# Tuning a minibinder against ribosomal protein uS8c

The target is small ribosomal subunit protein uS8c, from Mesangiospermae.

Target sequence: MGRRILNDALRTIVNAEKRGKATANLQPVSNVMAEFLRVMKNRGYVKDFQVYDPHRVGKITVELQGRITDCRALMHRKDIKAAEIQEYTTRTLPTRQWGYVVITTPNGVLDHEEAIKQNVGGQVLGFFH

Starting binder: GGGDAEEDRLFETFMFFMGLDNAKSPAVRAELRRLWREHQASSSDLERQRLFRRMRAVVEASQ

The predicted pose of the binder on its target:
Amino acid sequence: MGRRILNDALRTIVNAEKRGKATANLQPVSNVMAEFLRVMKNRGYVKDFQVYDPHRVGKITVELQGRITDCRALMHRKDIKAAEIQEYTTRTLPTRQWGYVVITTPNGVLDHEEAIKQNVGGQVLGFFH
Amino acid sequence: GGGDAEEDRLFETFMFFMGLDNAKSPAVRAELRRLWREHQASSSDLERQRLFRRMRAVVEASQ
Repeated sequence: MGRRILNDALRTIVNAEKRGKATANLQPVSNVMAEFLRVMKNRGYVKDFQVYDPHRVGKITVELQGRITDCRALMHRKDIKAAEIQEYTTRTLPTRQWGYVVITTPNGVLDHEEAIKQNVGGQVLGFFH
Repeated sequence: GGGDAEEDRLFETFMFFMGLDNAKSPAVRAELRRLWREHQASSSDLERQRLFRRMRAVVEASQ
């Protein structure tokens, strides 16, 4: 359920970025979608986002700034231990500074650098760059 | 073995992260896997970037 919805939202963001739009509107919404956006905002890839009324259909408005090349959700389960994260990113990213892998962990949704720092593993959600 | 299955999953993940997963031709995918193995063997960010650019070119030429 949540992975397709998350991936569709991330594709909407990429399409809006490619068209030079100032905002992207996301529906339907999920908690994991808001957490993924928080990670992207903390890394400076989105400017801000606002979550509207979770008791209805729900909507997220994302403020864009043209820094997102691509972002996608992984459509299958991938569990990863803290000790495995460094090698996983080396094997799946083209270079160290290409972008970020997003992982849901017991400490929250984190990018791979923060997950390594906090020494936590979890489930890979996707990536952005 | 188990190592081969894990390597195949990593290759498919790389393809997915890099936006190369829409390359459907078996010949194109075989070339991408060959380049990905060279990418995996490289210790240089410059060489890895060059190999990634070659992978993108292979996909673009096939479309």

Every structure and outcome here comes from computation, with no affinities measured.

## 1. Positions 17, 18 and 52

According to the structural model, swapping the binder's phenylalanine 17 to isoleucine, methionine 18 to alanine and phenylalanine 52 to histidine greatly increases binding over the starting design. Ile17 keeps the target's Thr92, Leu93 and Phe127, and His52 keeps Pro94 and Trp98. Ala18 gives up Leu93 and Trp98 and only grazes Pro94, which binder Phe14 now reaches.

Smaller side chains may let this hydrophobic patch seat more closely, though no single swap can take the credit. This variant becomes the reference, the design that further swaps are made on and compared with.

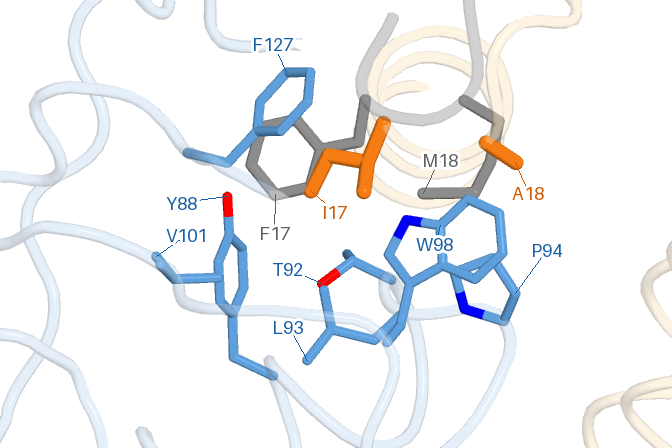
Phenylalanine 17 to isoleucine and methionine 18 to alanine near Thr92, Leu93, Pro94 and Phe127, with old side chains gray, new ones orange and target residues blue. Dashes in these pictures mark polar contacts in a single prediction; the discussion ignores those that don't recur across predictions.

## 2. Positions 6, 10 and 40

Carrying glutamate 6 to glutamine, leucine 10 to alanine and glutamine 40 to glutamate, the binder is expected to attach far less firmly. In the reference, Glu6 forms a salt bridge with target Lys78, Leu10 rests against Tyr88 and Arg91, and Gln40 brushes Arg91. The variant cannot be placed reliably, perhaps because it sheds a charge pair and a hydrophobic contact together. The reference stays.

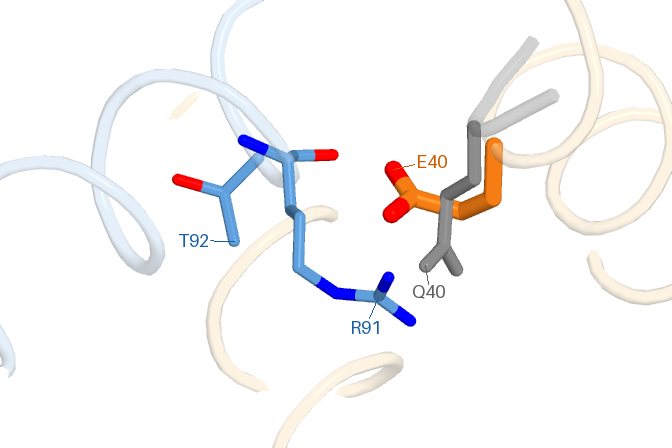
Glutamine 40 to glutamate beside target Arg91 and Thr92.

## 3. Position 40

The glutamine 40 to asparagine variant is predicted to engage the target more strongly than the reference does. The shorter amide settles against target Arg91, possibly letting helix 2 fit more snugly. Binder Trp36 also gains contact with Arg91, Arg48 with Thr90, and the Ser43 backbone hydrogen-bonds to Arg96, while Phe16 loses a backbone hydrogen bond to Arg72. This is the new reference.

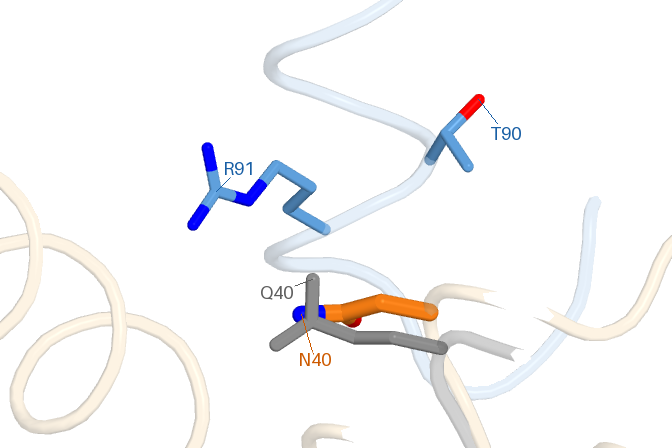
Glutamine 40 to asparagine beside target Thr90 and Arg91.

## 4. Positions 14, 21 and 39

In the model, swapping phenylalanine 14 to isoleucine, aspartate 21 to tyrosine and histidine 39 to leucine sharply decreases binding. Phe14 had covered the target's Thr92, Leu93 and Pro94, Asp21 had paired with Arg72, and His39 had hydrogen-bonded to the Pro94 backbone. Tyrosine lacks the charge and leucine cannot donate that bond, but with no trustworthy pose the effects cannot be separated. The swaps are dropped.

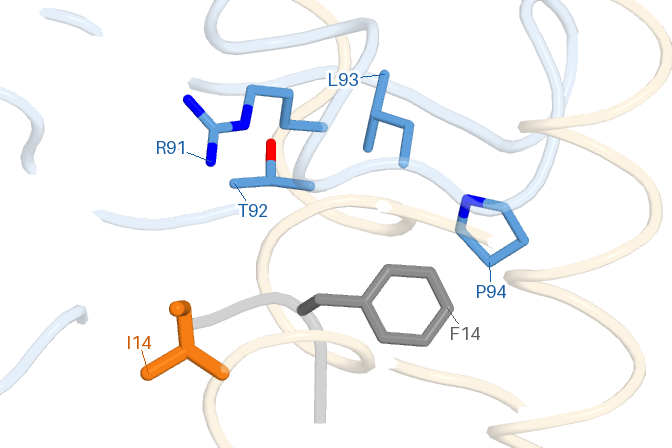
Phenylalanine 14 to isoleucine, overlaid on the earlier pose near target Thr92, Leu93 and Pro94.

## 5. Position 45

With aspartate 45 to glutamate, the binder should attach about as firmly as before, by prediction. Both acids lie against target Thr95 and Arg96, hydrogen-bond to the Arg96 backbone and form a salt bridge with its side chain. The extra methylene seems tolerated, although binder Ser43 loses its bond to Arg96. The reference keeps Asp45.

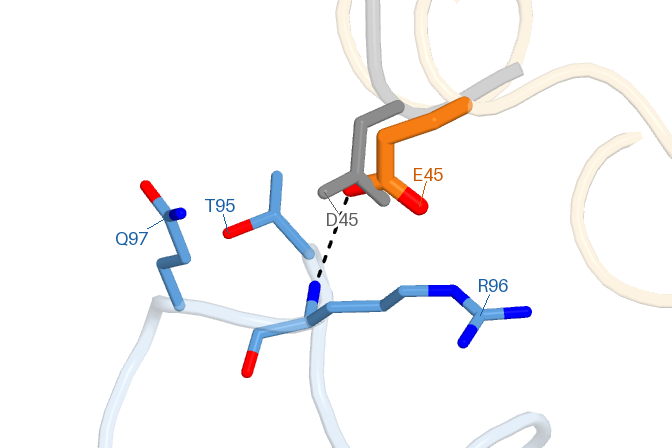
Aspartate 45 to glutamate beside target Thr95 and Arg96.

## 6. Position 48

The arginine 48 to tryptophan variant is modelled as engaging the target far less strongly, and has no dependable pose. Arg48 donates hydrogen bonds to the backbone of target Thr90 and Leu93, despite the like charge of Arg96 nearby. A rigid indole probably cannot match that reach and bonding geometry. Arg48 stays.

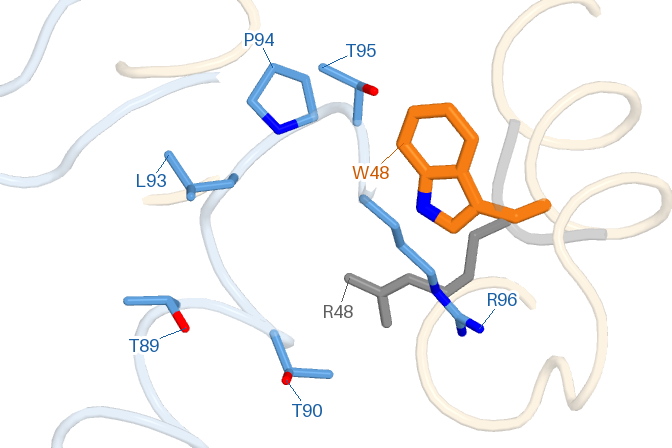
Arginine 48 to tryptophan near target Thr90, Leu93 and Arg96.

## 7. Position 14

According to the prediction, phenylalanine 14 to threonine greatly decreases binding. The ring had spanned target Thr92, Leu93 and Pro94, and without it the model finds no convincing placement. A small, polar side chain presumably leaves that surface poorly covered. Phe14 is retained.

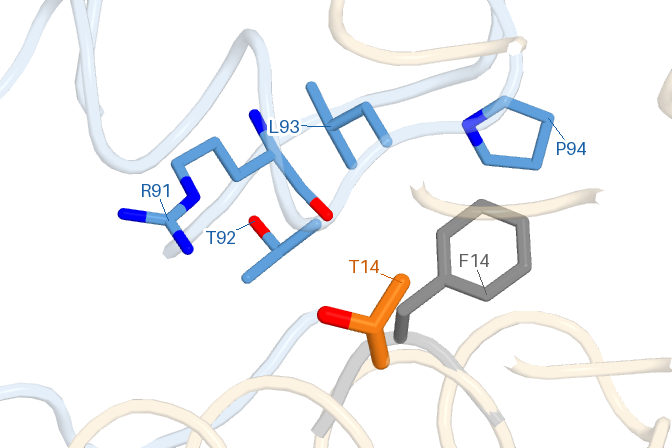
Phenylalanine 14 to threonine, overlaid on the earlier pose near target Thr92, Leu93 and Pro94.

## 8. Position 19

Carrying glycine 19 to alanine, the binder is predicted to hold on far less firmly, with its position left uncertain. Gly19 only skims target Arg72, so contacts do not explain this. It sits in a binder loop, which may need a backbone conformation or tight clearance that only glycine allows. The reference keeps it.

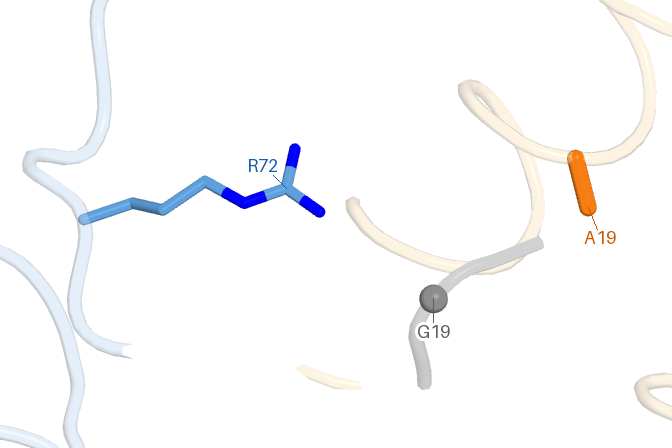
Glycine 19 to alanine, overlaid on the earlier pose near target Arg72.

## 9. Position 14

The phenylalanine 14 to methionine variant engages the target far less strongly in the model. Met14 keeps target Thr92 but misses Leu93 and Pro94. Binder Asp45 also loses Thr95, and His52 loses Trp98. Hydrophobicity alone seems insufficient here, and the flat ring's shape probably matters. The swap is set aside.

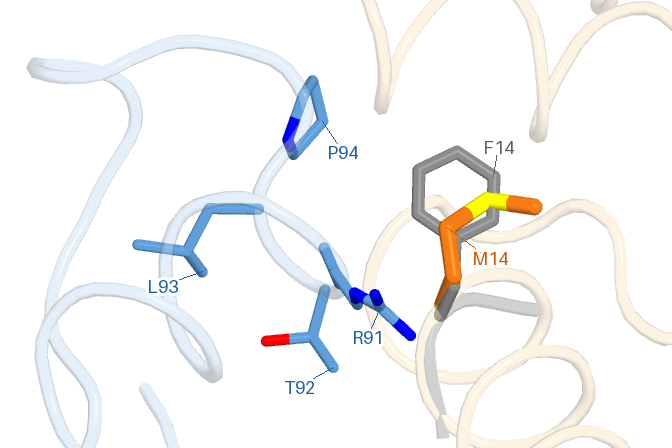
Phenylalanine 14 to methionine beside target Thr92, Leu93 and Pro94.

## 10. Positions 45, 49 and 52

Computed binding falls steeply with aspartate 45 to glutamate, glutamine 49 to tyrosine and histidine 52 to phenylalanine. The binder adopts a different pose, with these residues leaving the target's Pro94 to Trp98 stretch. Tyr49 meets Val29, Ala34 and Val51, Phe52 meets Asn31 and Glu35, and Glu45 grazes Val29.

Glu45 was harmless alone, so suspicion falls on the two aromatic swaps or on the combination. The reference is unchanged.

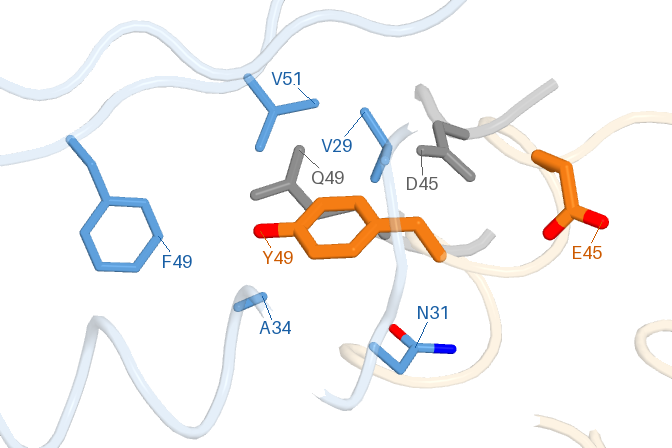
Glutamine 49 to tyrosine and aspartate 45 to glutamate near target Val29, Ala34 and Val51, with the old binder overlaid on the new pose.

## 11. Positions 7, 43 and 49

With glutamate 7 to arginine, serine 43 to valine and glutamine 49 to isoleucine, the binder is expected to attach far less firmly. Glu7's salt bridge to target Arg91 disappears, and Val43 only brushes Arg96, where Ser43 made a backbone hydrogen bond. Ile49 improves contact with Thr95, but binder Asp45 loses that residue and Trp36 loses Arg91. Reversing a charge near Arg91 is a plausible, unisolated cause. None of the swaps is kept.

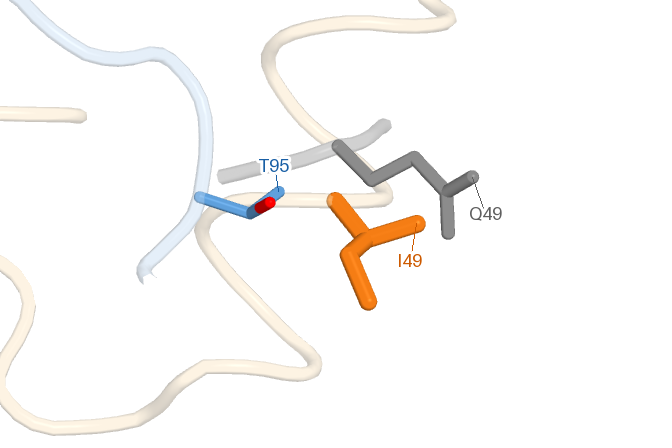
Glutamine 49 to isoleucine beside target Thr95.

## 12. Position 6

The glutamate 6 to serine variant is predicted to engage the target less strongly. Serine is short and neutral, and makes no lasting contact in place of the salt bridge to target Lys78. No other contact changes, suggesting that this charge pair contributes in its own right. Glu6 stays.

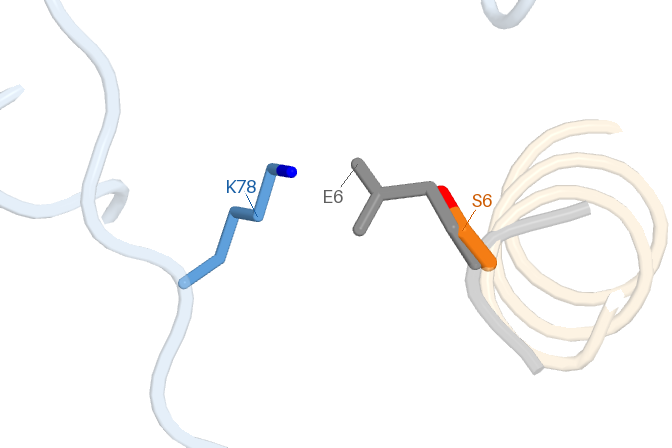
Glutamate 6 to serine near target Lys78.

## 13. Position 14

According to the model, phenylalanine 14 to tryptophan greatly decreases binding. Trp14 reaches target Thr92 and Pro94 but not Leu93. Elsewhere, binder Trp36 loses Arg91, Ser43 loses Arg96 and Asp45 loses Thr95. The larger ring may prop the interface apart, so the site seems to need phenylalanine's size as well as its flatness. The reference stands.

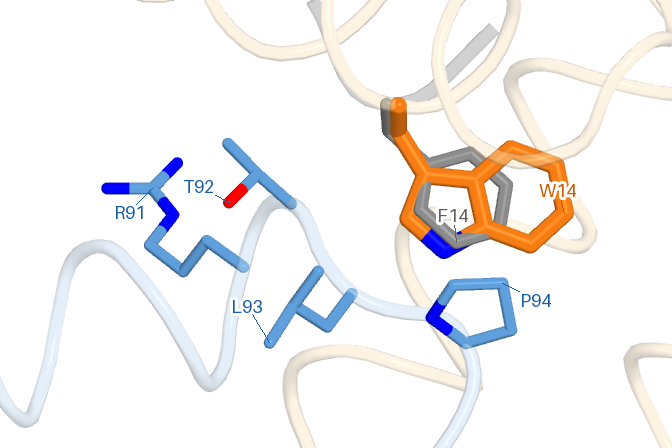
Phenylalanine 14 to tryptophan beside target Thr92, Leu93 and Pro94.

## 14. Positions 14, 17 and 40

Carrying phenylalanine 14 to tryptophan, isoleucine 17 to methionine and asparagine 40 to glutamate, the binder attaches far less firmly in the prediction. Met17 trades target Thr92 for His129 and makes backbone hydrogen bonds to Trp98 and His129. Glu40 adds a salt bridge to Arg91, and binder Thr13 reaches Phe127.

Yet every contact lost with Trp14 alone is lost again. That swap could account for the drop, leaving the other two unresolved. All three are discarded.

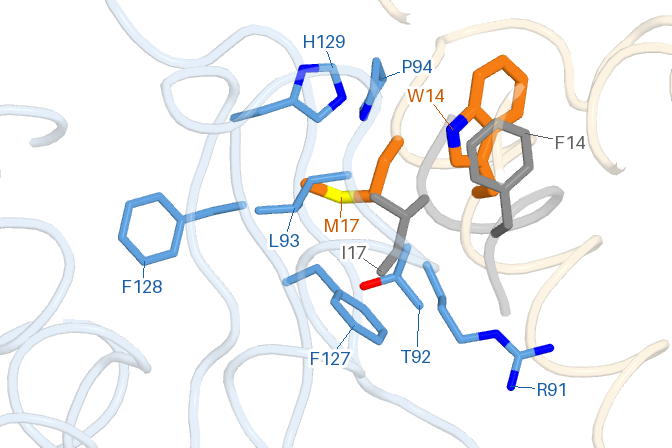
Isoleucine 17 to methionine and phenylalanine 14 to tryptophan near target Thr92, Leu93, Pro94, Phe127 and His129.

## 15. Positions 17, 44 and 45

The variant with isoleucine 17 to alanine, serine 44 to glutamine and aspartate 45 to leucine is modelled as engaging far less strongly, with no reliable placement. Alanine probably underfills the space among target Thr92, Leu93 and Phe127, and leucine cannot pair with Arg96. Ser44 had only grazed Arg96. The individual shares are unknown, and the reference stays.

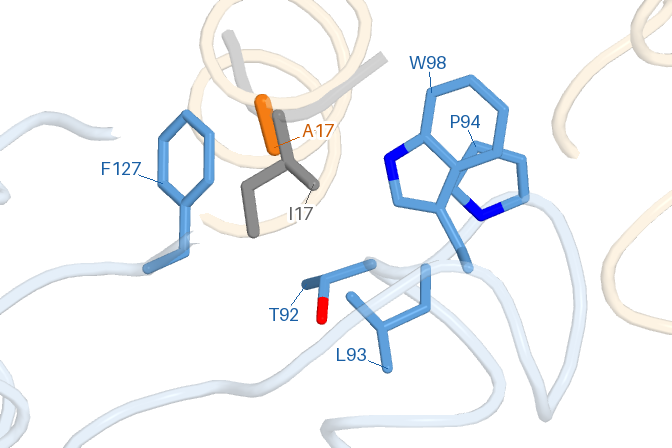
Isoleucine 17 to alanine, overlaid on the earlier pose near target Thr92, Leu93 and Phe127.

## 16. Position 48

In the structural model, arginine 48 to glutamine decreases binding. Gln48 loses the hydrogen bonds to the target's Thr90 and Leu93 backbone and merely skirts Pro94, Thr95 and Arg96. Binder His39 and Phe16 gain hydrogen bonds, but Trp36 and Asp45 lose contacts. As with tryptophan, losing arginine's long-reaching donor group seems to outweigh any relief of repulsion from Arg96. Arg48 is retained.

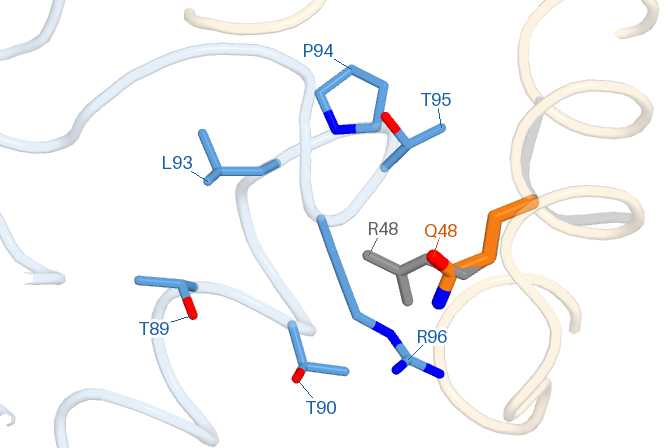
Arginine 48 to glutamine near target Thr90, Leu93, Pro94, Thr95 and Arg96.

## 17. Position 45

With aspartate 45 to glycine, the binder is expected to attach less firmly. Gly45 keeps none of the contacts with target Thr95 and Arg96. Binder Ser43 also loses its bond to Arg96, and Glu7 its salt bridge to Arg91. Since glutamate was tolerated, the acidic group probably matters more than its exact reach. Asp45 stays.

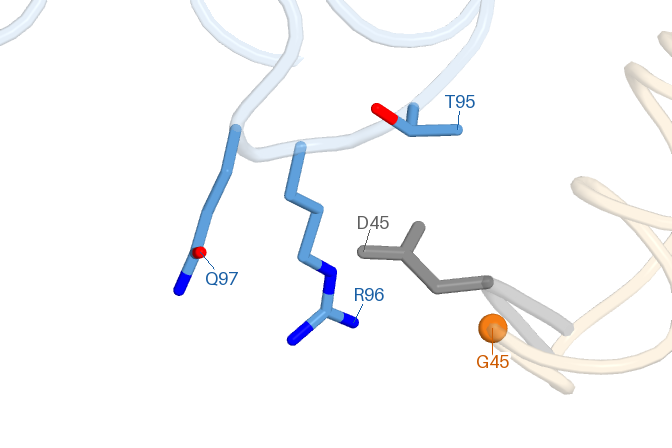
Aspartate 45 to glycine beside target Thr95 and Arg96.

## 18. Position 10

The leucine 10 to lysine variant is predicted to engage the target far less strongly, and no credible pose emerges. Leu10 lies against target Tyr88 and Arg91, so lysine likely spoils a hydrophobic fit while bringing a positive charge near the arginine. The swap is dropped.

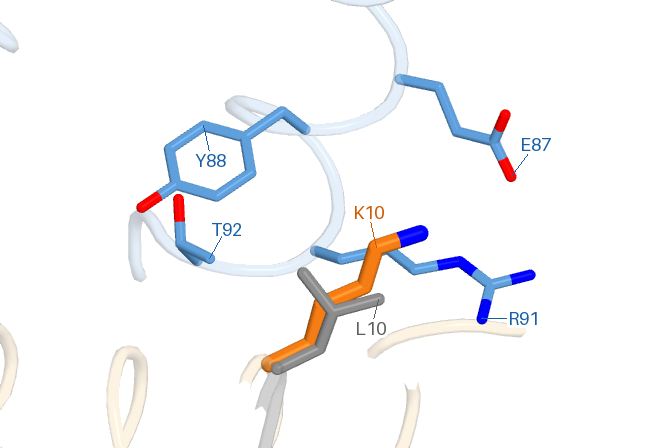
Leucine 10 to lysine near target Tyr88 and Arg91.

## 19. Position 16

According to the model, phenylalanine 16 to alanine increases binding. Ala16 still touches target Phe127 but gives up Arg72, and binder Trp36 loses its packing against Arg91. These losses do not explain the gain, though the ring may have been crowding the site. The swap is kept.

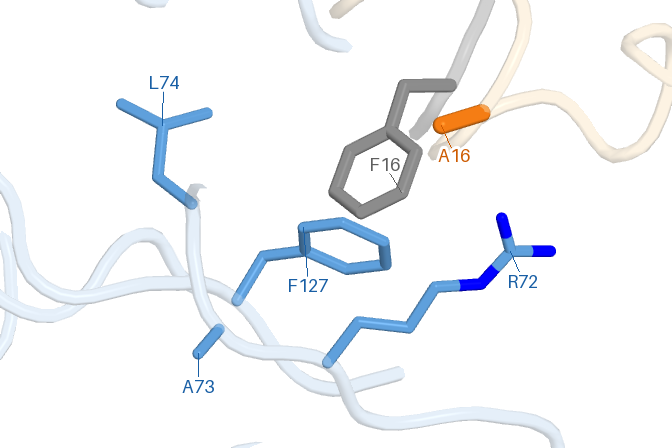
Phenylalanine 16 to alanine near target Arg72, Leu74 and Phe127.

## What this target wants from a binder

Variant 19 is the best overall, with a confidently modelled interface and predicted binding far stronger than the starting design's. It carries Ala16, Ile17, Ala18, Asn40 and His52.

Final binder: GGGDAEEDRLFETFMAIAGLDNAKSPAVRAELRRLWREHNASSSDLERQRLHRRMRAVVEASQ

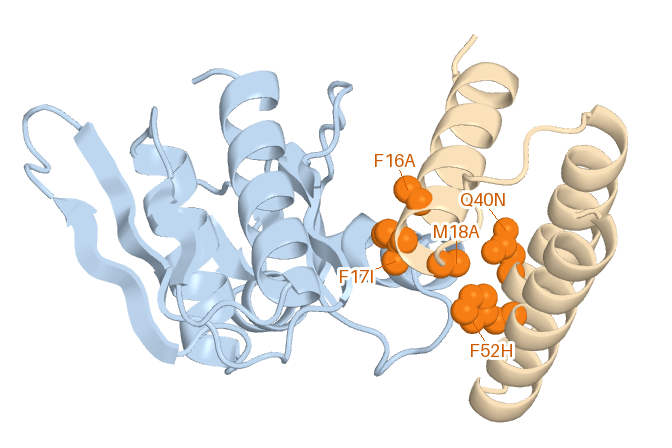
The final complex, with the target pale blue, the binder pale orange and side chains that differ from the start as orange spheres.

The predictions favor a closely fitted hydrophobic center. Binder position 14 wants phenylalanine over the target's Thr92 and Pro94, position 10 favors leucine against Tyr88 and Arg91, and position 16 does better small. Ile17, Ala18 and His52 suit the surface formed by Leu93, Pro94, Trp98 and Phe127, though their benefit was seen only as a group.

Around that center, the predictions favor glutamate at binder position 6 for target Lys78, either acid at 45 for Arg96, asparagine at 40 against Arg91, and arginine at 48 to bond with the Thr90 backbone. Binder Asp21 and His39 also make polar contacts, but were never changed alone.

They argue against resizing Phe14, putting a positive charge at 10, removing the acids at 6 and 45, or replacing Arg48 or the loop's Gly19.